Interviewer: The target is the DUF7668 domain-containing protein from Pseudomonas xanthosomatis.

Target sequence: MTIPNKTIDEIRELIAALSTWDFSTIAQKNWQGRTVTADLERVMLEYGGTFTPPPNNFFDYAECYDLEGGAGCLIEVPLWTIEAGKSDLVITIDFDNTSKSVCINDLRVP

Starting antibody Fv, with heavy (H:) and light (L:) chains each numbered sequentially: VH: QVQLVETGGGLVQPGGSLRLSCEASEITINKFPATWVRQAPGKGLEWVSLILSLGTSYLSDSLKGRFTVSRDNSKNTMNLEMNSLRAGDTAVYYCARLVYDGGRITWVWGQGTTVTVSS VL: AIQLTQSPSSLSASVGDRVTITCQATHDIDKKLNWYQQKPGKAPKLLIYDASKLQTGVPSRFSGSGFGTTFTFTISSLQPEDIATYFCHQRYDFPMIFGPGTKVEIK

The two are predicted to dock like this:
Amino acid sequence: MTIPNKTIDEIRELIAALSTWDFSTIAQKNWQGRTVTADLERVMLEYGGTFTPPPNNFFDYAECYDLEGGAGCLIEVPLWTIEAGKSDLVITIDFDNTSKSVCINDLRVP
Amino acid sequence: QVQLVETGGGLVQPGGSLRLSCEASEITINKFPATWVRQAPGKGLEWVSLILSLGTSYLSDSLKGRFTVSRDNSKNTMNLEMNSLRAGDTAVYYCARLVYDGGRITWVWGQGTTVTVSS
Amino acid sequence: AIQLTQSPSSLSASVGDRVTITCQATHDIDKKLNWYQQKPGKAPKLLIYDASKLQTGVPSRFSGSGFGTTFTFTISSLQPEDIATYFCHQRYDFPMIFGPGTKVEIK
């Protein structure tokens, strides 16, 4: 499905918050979804690296997996670091097409 | 450059209590993870605790129930409350924190504060 | 949990000698291993991060290598000021785990 530009902008802000260690904003926006913010923080600590905000074209590297009936999709997006540029640490985001909302589904090295 | 200073060490009898504090020179690092690590005389480094950006904390299994870790954002400090102290708790206690410095996140250590548990 | 071992536990060498210390991990920790120097009465000082990267201000005689489970720390030409205990430290999984240390002395 086509992801709205407003949703891409929200995903950019979500990834930027993670990449600058702004877990207060993650919690305030309820972007964690069903995940626990402490677990997300531990994943980033264990991964290491020097995270940066995503580049302007970050969504060109996204992979979207449509859900049944146009209900939404799972969106996989890499994080960026100074050391590697595009890293192998991937955030998975739930997009709900009814509410147009996003939240974090998972954060891992696939 | 961010600097960390530990305070609150001293001589205490077995069964006593102490409160250690770690103060950071810049307020913005209070949202980053911080840890306590201790070193007994002539021994290696032993992890004590971790506190995350939003206050979730973890302690070494052997210290649960005797030690707690907390933040005080108004004072820009991380604290270690130590109760029911034993001779085996005698050590230099260091704090360490992730800090954002020049576009990278690195660990910075304090100079340590000494705790001596002796009758 | 991940455990670290170091060998040797202590060594004695002459000024100018090449010194090599090995750190072994029980699990694959990628390159997420640091090396620290600790002199008596001082806090640990980071020398090498991510297995092989030299921390700013650290002399070039210090180096590191390794990946996975086996890591090596080298002092190419031992100096009198290098008398210290050297620790490996993994940051792959919490809690922060340190190796038991290698004490380096001058003959």

Designer: All structures and outcomes here are computed predictions, not laboratory measurements.

Interviewer: Do H:Phe32Pro, H:Pro33Leu, H:Ser53Leu and H:Thr56Phe reduce affinity for the target?

Designer: Yes, predicted affinity falls sharply, so the starting design remains the template. There, H:Phe32 and H:Pro33 rest against the target's Trp21, H:Thr56 meets Ala38, and H:Ser53 hydrogen-bonds to Glu41. Leucine lacks serine's hydroxyl, which may matter, but the variant has no reliable placement to inspect.

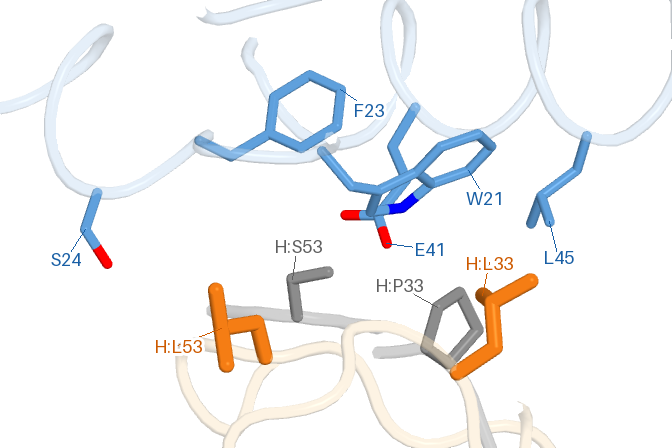
H:Pro33Leu and H:Ser53Leu overlaid on the template's pose near Trp21 and Glu41, with old side chains gray, new ones orange and target residues blue. The close-ups each come from a single predicted structure, whose polar contacts are dashed; a bond that most other predictions lack is treated as absent in the text.

Interviewer: Are H:Leu52Phe, H:Leu98Tyr, H:Ile105Trp and L:Phe94Leu deleterious to binding?

Designer: No, they bring a large predicted gain and give us a new template. In CDR-H2, H:Phe52 keeps the target's Ala38 and Glu41 and adds Arg42 and Leu45. In CDR-H3, both new rings retain Trp21, while H:Tyr98 adds Leu45 and H:Trp105 adds Thr50. L:Leu94 keeps Arg42 but gives up Leu45 and Glu46. Broader aromatic coverage plausibly buries more nonpolar surface, though no swap can be credited alone.

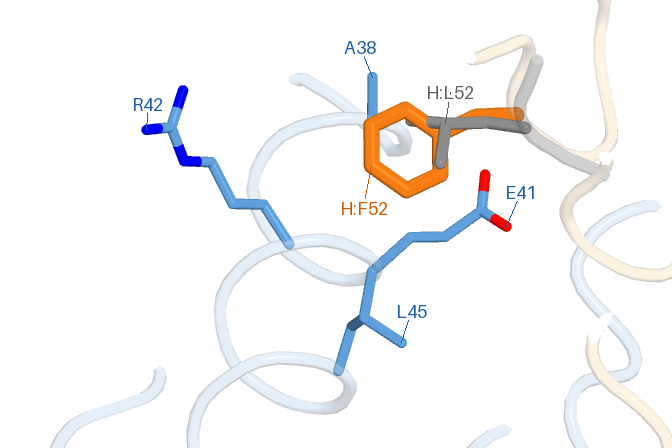
H:Leu52Phe beside the target's Ala38, Glu41, Arg42 and Leu45.

Interviewer: What would you anticipate from H:Pro33Thr, H:Phe52Gly and H:Ser53Gly?

Designer: A steep decline in predicted binding, with no dependable pose. The glycines remove the ring lying along the target's helix and the hydroxyl facing Glu41, while threonine replaces a rigid contact with Trp21. Looser loops may compound those losses.

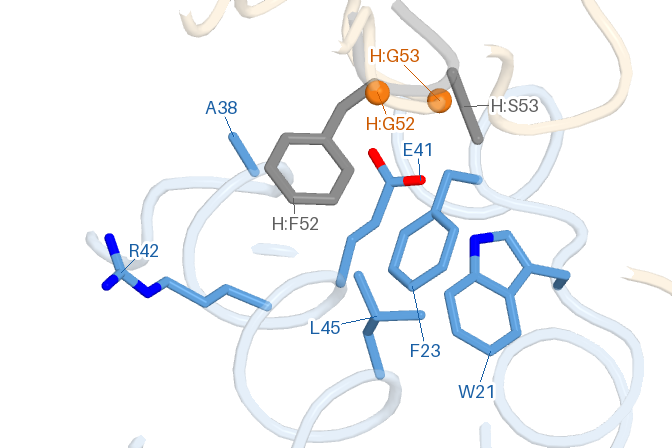
H:Phe52Gly and H:Ser53Gly overlaid on the template's pose near the target's Ala38, Glu41 and Arg42.

Interviewer: Would H:Ser53Gln, L:Asp93Ser and L:Leu94Ile help or hurt?

Designer: Neither, really, in the prediction, so the template stays. H:Gln53 keeps only the backbone bond to the target's Glu41 but forms new hydrogen bonds with Trp21, Phe23 and Ser24. L:Ser93 sheds both a salt bridge to Arg42 and an unfavorable proximity to Glu46, while L:Ile94 adds a backbone bond to Glu46. Gains and losses may cancel.

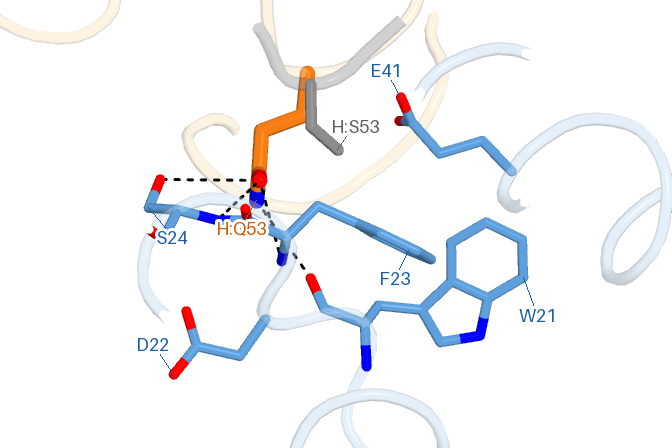
H:Ser53Gln among the target's Trp21, Phe23, Ser24 and Glu41.

Interviewer: Do H:Leu54Tyr, H:Trp105Phe, L:Arg91Lys and L:Leu94Ser lower affinity?

Designer: Yes, predicted affinity drops heavily. In the template, H:Leu54 sits against the target's Phe23 and Thr37, H:Trp105 spans Trp21 and Thr50, L:Arg91 bonds to Glu46's backbone, and L:Leu94 meets Arg42. Even conservative swaps change reach and bonding geometry, but with the pose uncertain, the cause is unclear.

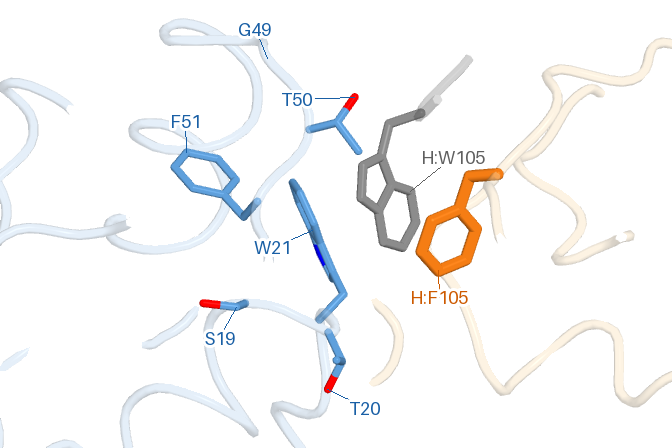
H:Trp105Phe overlaid on the template's pose near the target's Trp21 and Thr50.

Interviewer: Are H:Phe52His, H:Leu54Lys and H:Tyr58Glu harmful?

Designer: Yes, strongly so in the prediction. The antibody shifts to another pose, where none of the three holds a lasting contact. H:Tyr58 only grazed the target, but H:Phe52 and H:Leu54 covered its helices, and polar replacements probably cost more to bury there.

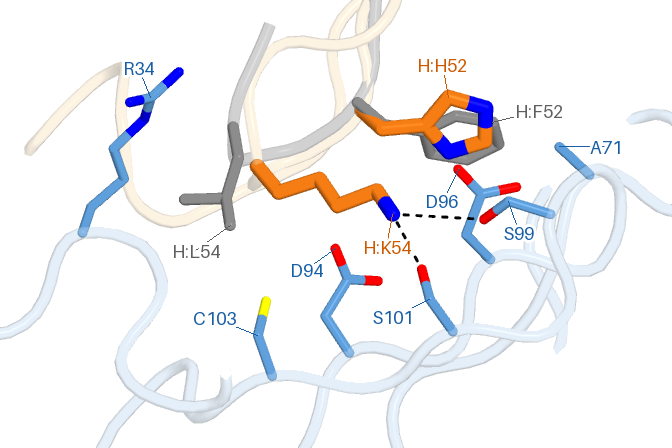
H:Leu54Lys and H:Phe52His, with the old binder overlaid on the new pose near the target's Arg34, Asp94 and Asp96.

Interviewer: What do you expect from H:Phe52Arg, H:Thr56Leu, H:Tyr58His and H:Tyr98Leu?

Designer: Much weaker predicted binding. The pose changes: H:Arg52 leaves the target's Ala38 to Leu45 stretch for Tyr47 and a salt bridge with Glu83. H:Leu56 moves from Ala38 to Tyr47, H:Leu98 trades Trp21 and Leu45 for Thr50 and Ile82, and H:His58 holds nothing. The new contacts apparently cannot replace the aromatic packing.

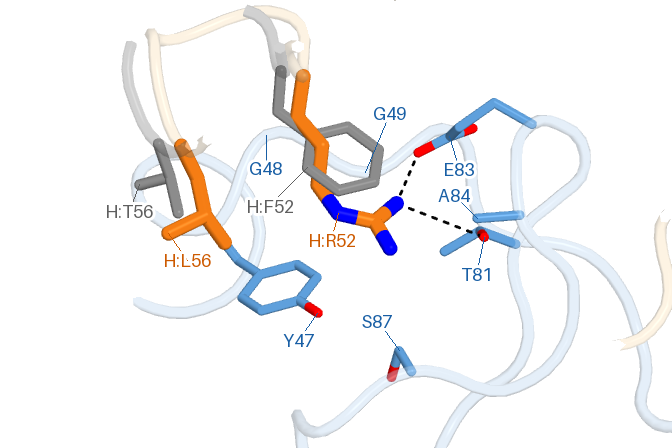
H:Phe52Arg and H:Thr56Leu, with the old binder overlaid on the new pose near the target's Tyr47 and Glu83.

Interviewer: Would H:Pro33Asp, H:Phe52Lys, H:Ser53Asn and H:Tyr58Pro help or hurt?

Designer: Hurt badly, the prediction says, and no clear pose emerges. Charges replace nonpolar contacts with the target's Trp21 and Leu45, which is probably costly. Asparagine may also alter the bonding to Glu41, and proline could distort the backbone.

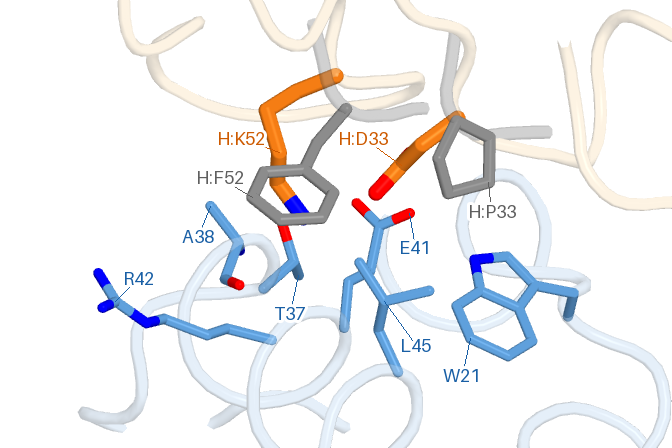
H:Phe52Lys and H:Pro33Asp overlaid on the template's pose near the target's Trp21, Glu41 and Leu45.

Interviewer: Do H:Phe52Trp, H:Tyr98Val, H:Trp105Ser and L:Asp93Lys reduce affinity?

Designer: Yes, computed affinity falls a long way, and the placement is unresolved. Two rings that covered the target's Trp21 disappear, a bulkier one faces the helix, and the charge beside Arg42 and Glu46 reverses. I suspect the lost rings, but the effects are inseparable.

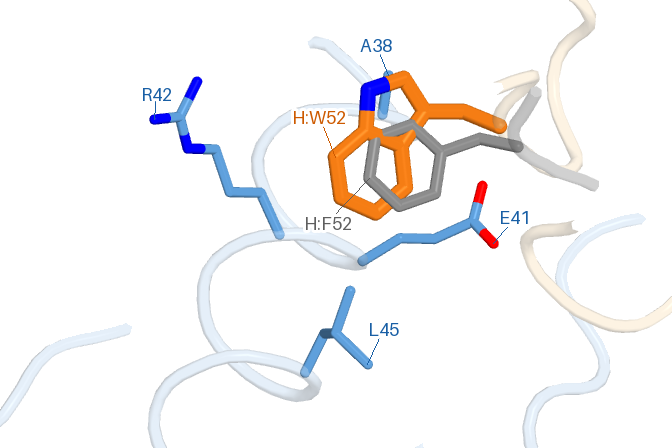
H:Phe52Trp overlaid on the template's pose beside the target's Ala38, Glu41, Arg42 and Leu45.

Interviewer: Are H:Lys31Asn, H:Phe32Pro and H:Thr106Gln deleterious?

Designer: No, they are predicted to be advantageous, and this becomes the template. H:Asn31 forfeits a salt bridge to the target's Asp22, H:Pro32 only brushes Trp21, and position 106 stays out of contact. However, neighboring H:Asn30 now bonds to Thr20's backbone and lies against Trp21 and Asp22, suggesting that CDR-H1 settles more favorably. H:Phe32Pro also appeared in the first step, so a group's outcome need not describe each member.

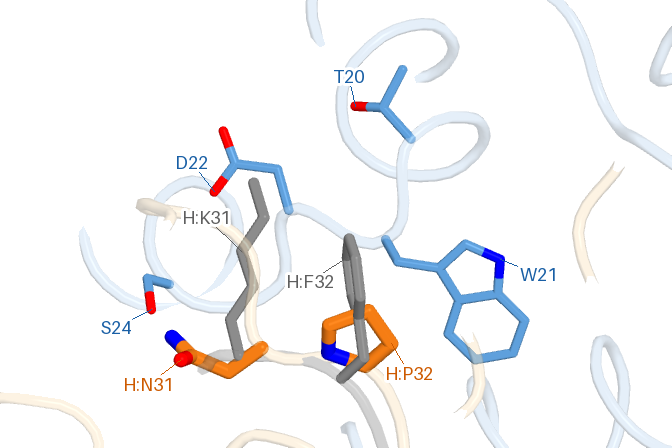
H:Lys31Asn and H:Phe32Pro near the target's Thr20, Trp21 and Asp22.

Interviewer: What would you anticipate from H:Asn31Tyr, H:Phe52Leu, H:Trp105Ala and L:Leu94Phe?

Designer: A large predicted decline. H:Leu52 loses the target's Arg42 and Leu45, while H:Ala105 loses Thr20, Trp21 and a backbone bond to Thr50. H:Tyr31 merely skims Trp21, and L:Phe94 still meets Arg42. Scattered new contacts appear, but seemingly cannot make up for shrinking two aromatic side chains.

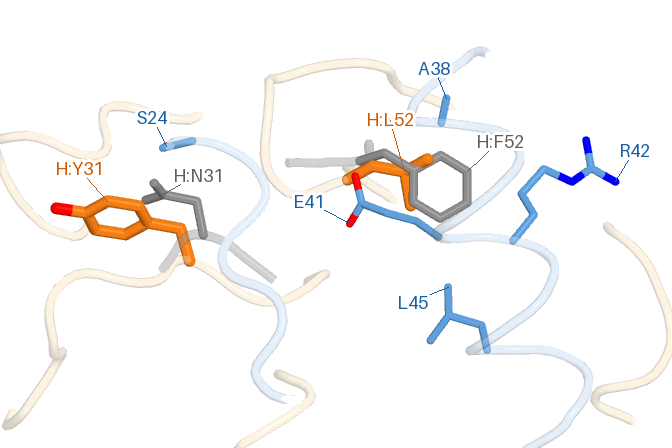
H:Phe52Leu and H:Asn31Tyr near the target's Ser24, Glu41, Arg42 and Leu45.

Interviewer: Would H:Ala34Met, H:Thr56Asp and L:Asp93Lys help or hurt?

Designer: Help, according to the prediction, and all three enter the template. H:Met34 makes no lasting target contact, and H:Asp56 meets Ala38 as threonine did. L:Lys93 gives up the Arg42 salt bridge but removes a negative charge beside Glu46, which it only grazes. Next door, L:Leu94 gains Leu45 and a backbone bond to Glu46. Relieved repulsion might contribute, though removing that aspartate in the fourth step brought no net gain.

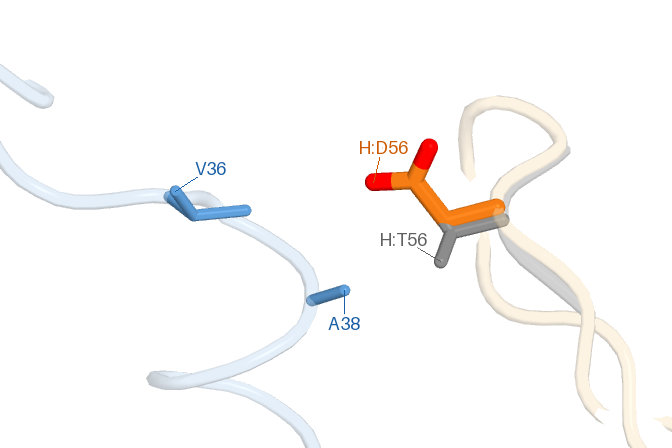
H:Thr56Asp beside the target's Val36 and Ala38.

Interviewer: Do H:Pro33Glu, H:Phe52Trp, H:Ser53Ala and L:Leu94Ile weaken affinity?

Designer: Yes, modelled affinity drops sharply, leaving no trustworthy pose. Glutamate brings charge to the target's Trp21, alanine removes the hydroxyl that bonded to Glu41, and tryptophan may crowd the helix. L:Ile94 was tolerated earlier, so I suspect the heavy-chain swaps.

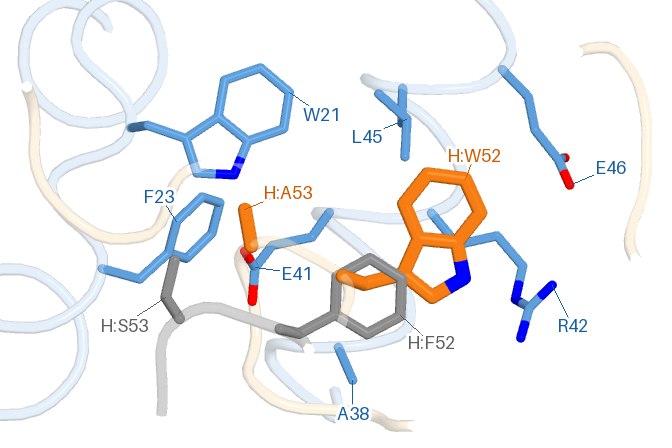
H:Phe52Trp and H:Ser53Ala overlaid on the template's pose near the target's Phe23, Glu41 and Arg42.

Interviewer: Are H:Pro32Leu, H:Phe52Leu, L:Lys53Asn and L:Lys93Ser detrimental?

Designer: Yes, predicted binding is weaker. Both leucines keep their predecessors' partners, and the lysines only brushed the target's Glu83 and Glu46, so direct contacts explain little. H:Asn30, though, loses its Thr20 bond and Trp21 contact, which suggests that proline helps hold the loop in place.

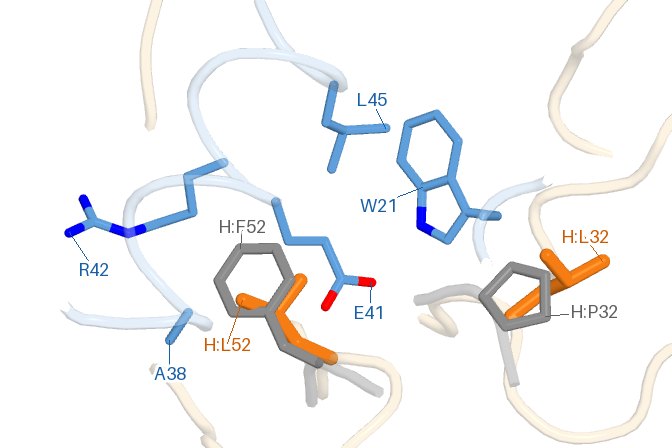
H:Phe52Leu and H:Pro32Leu near the target's Trp21, Ala38, Glu41 and Arg42.

Interviewer: What do you expect from H:Asn30Arg, H:Leu54Val, H:Tyr100Gly and L:Arg91Glu?

Designer: A major predicted decline, leaving the template unchanged. H:Arg30 touches the target's Thr20 but loses the hydrogen bond, along with Trp21 and Asp22. Shorter H:Val54 misses Phe23, and H:Gly100 loses Thr50. L:Glu91 drops the bonds to the Glu46 and Tyr47 backbone, probably because a carboxylate cannot donate them as arginine does.

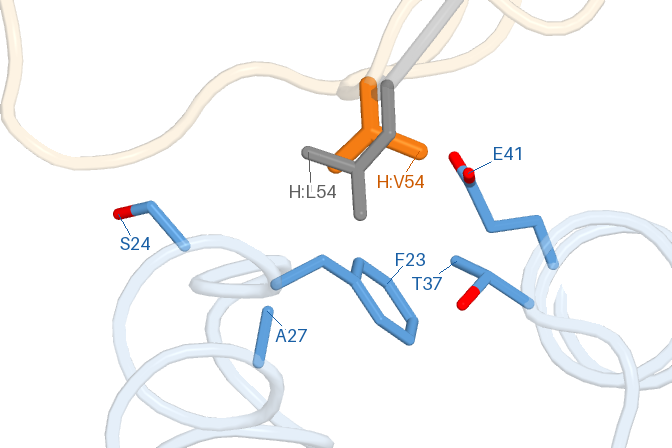
H:Leu54Val near the target's Phe23 and Thr37.

Interviewer: Which design is best overall?

Designer: The one carrying the swaps from steps two, ten and twelve, predicted to bind far better than the start.

Its sequence: VH: QVQLVETGGGLVQPGGSLRLSCEASEITINNPPMTWVRQAPGKGLEWVSLIFSLGDSYLSDSLKGRFTVSRDNSKNTMNLEMNSLRAGDTAVYYCARYVYDGGRWQWVWGQGTTVTVSS VL: AIQLTQSPSSLSASVGDRVTITCQATHDIDKKLNWYQQKPGKAPKLLIYDASKLQTGVPSRFSGSGFGTTFTFTISSLQPEDIATYFCHQRYKLPMIFGPGTKVEIK

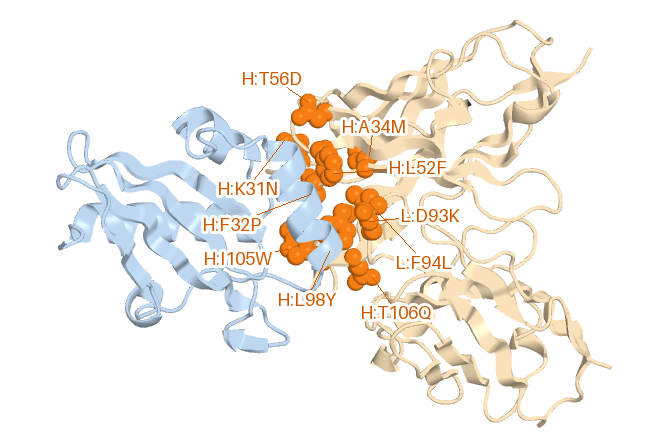
The final complex, with the target pale blue, the binder pale orange and side chains that differ from the start as orange spheres.

Interviewer: So what does this target want from a binder?

Designer: The predictions favor aromatic coverage. H:Tyr98 and H:Trp105 meet the target's Trp21 alongside H:Pro32 and H:Pro33, H:Tyr98 and H:Trp107 cover Leu45, and H:Tyr100 and H:Trp105 cover Thr50. Phenylalanine at H:52 suits the helix bearing Ala38, Glu41 and Arg42, with leucines at H:54 for Phe23 and Thr37 and at L:94 for Arg42 through Glu46.

They also favor well-placed hydrogen bonds: H:Asn30 to Thr20's backbone, H:Ser53 to Glu41, and L:Lys32 and L:Arg91 to the backbone around Glu46. Salt bridges seem less important, since two vanished in improving steps.

They disfavor replacing H:Pro33 or H:Phe52, shrinking the CDR-H3 rings, and putting charge into the nonpolar contacts. Acids facing Glu46 also look unfavorable. Because every step combines swaps, each single-position preference remains an inference.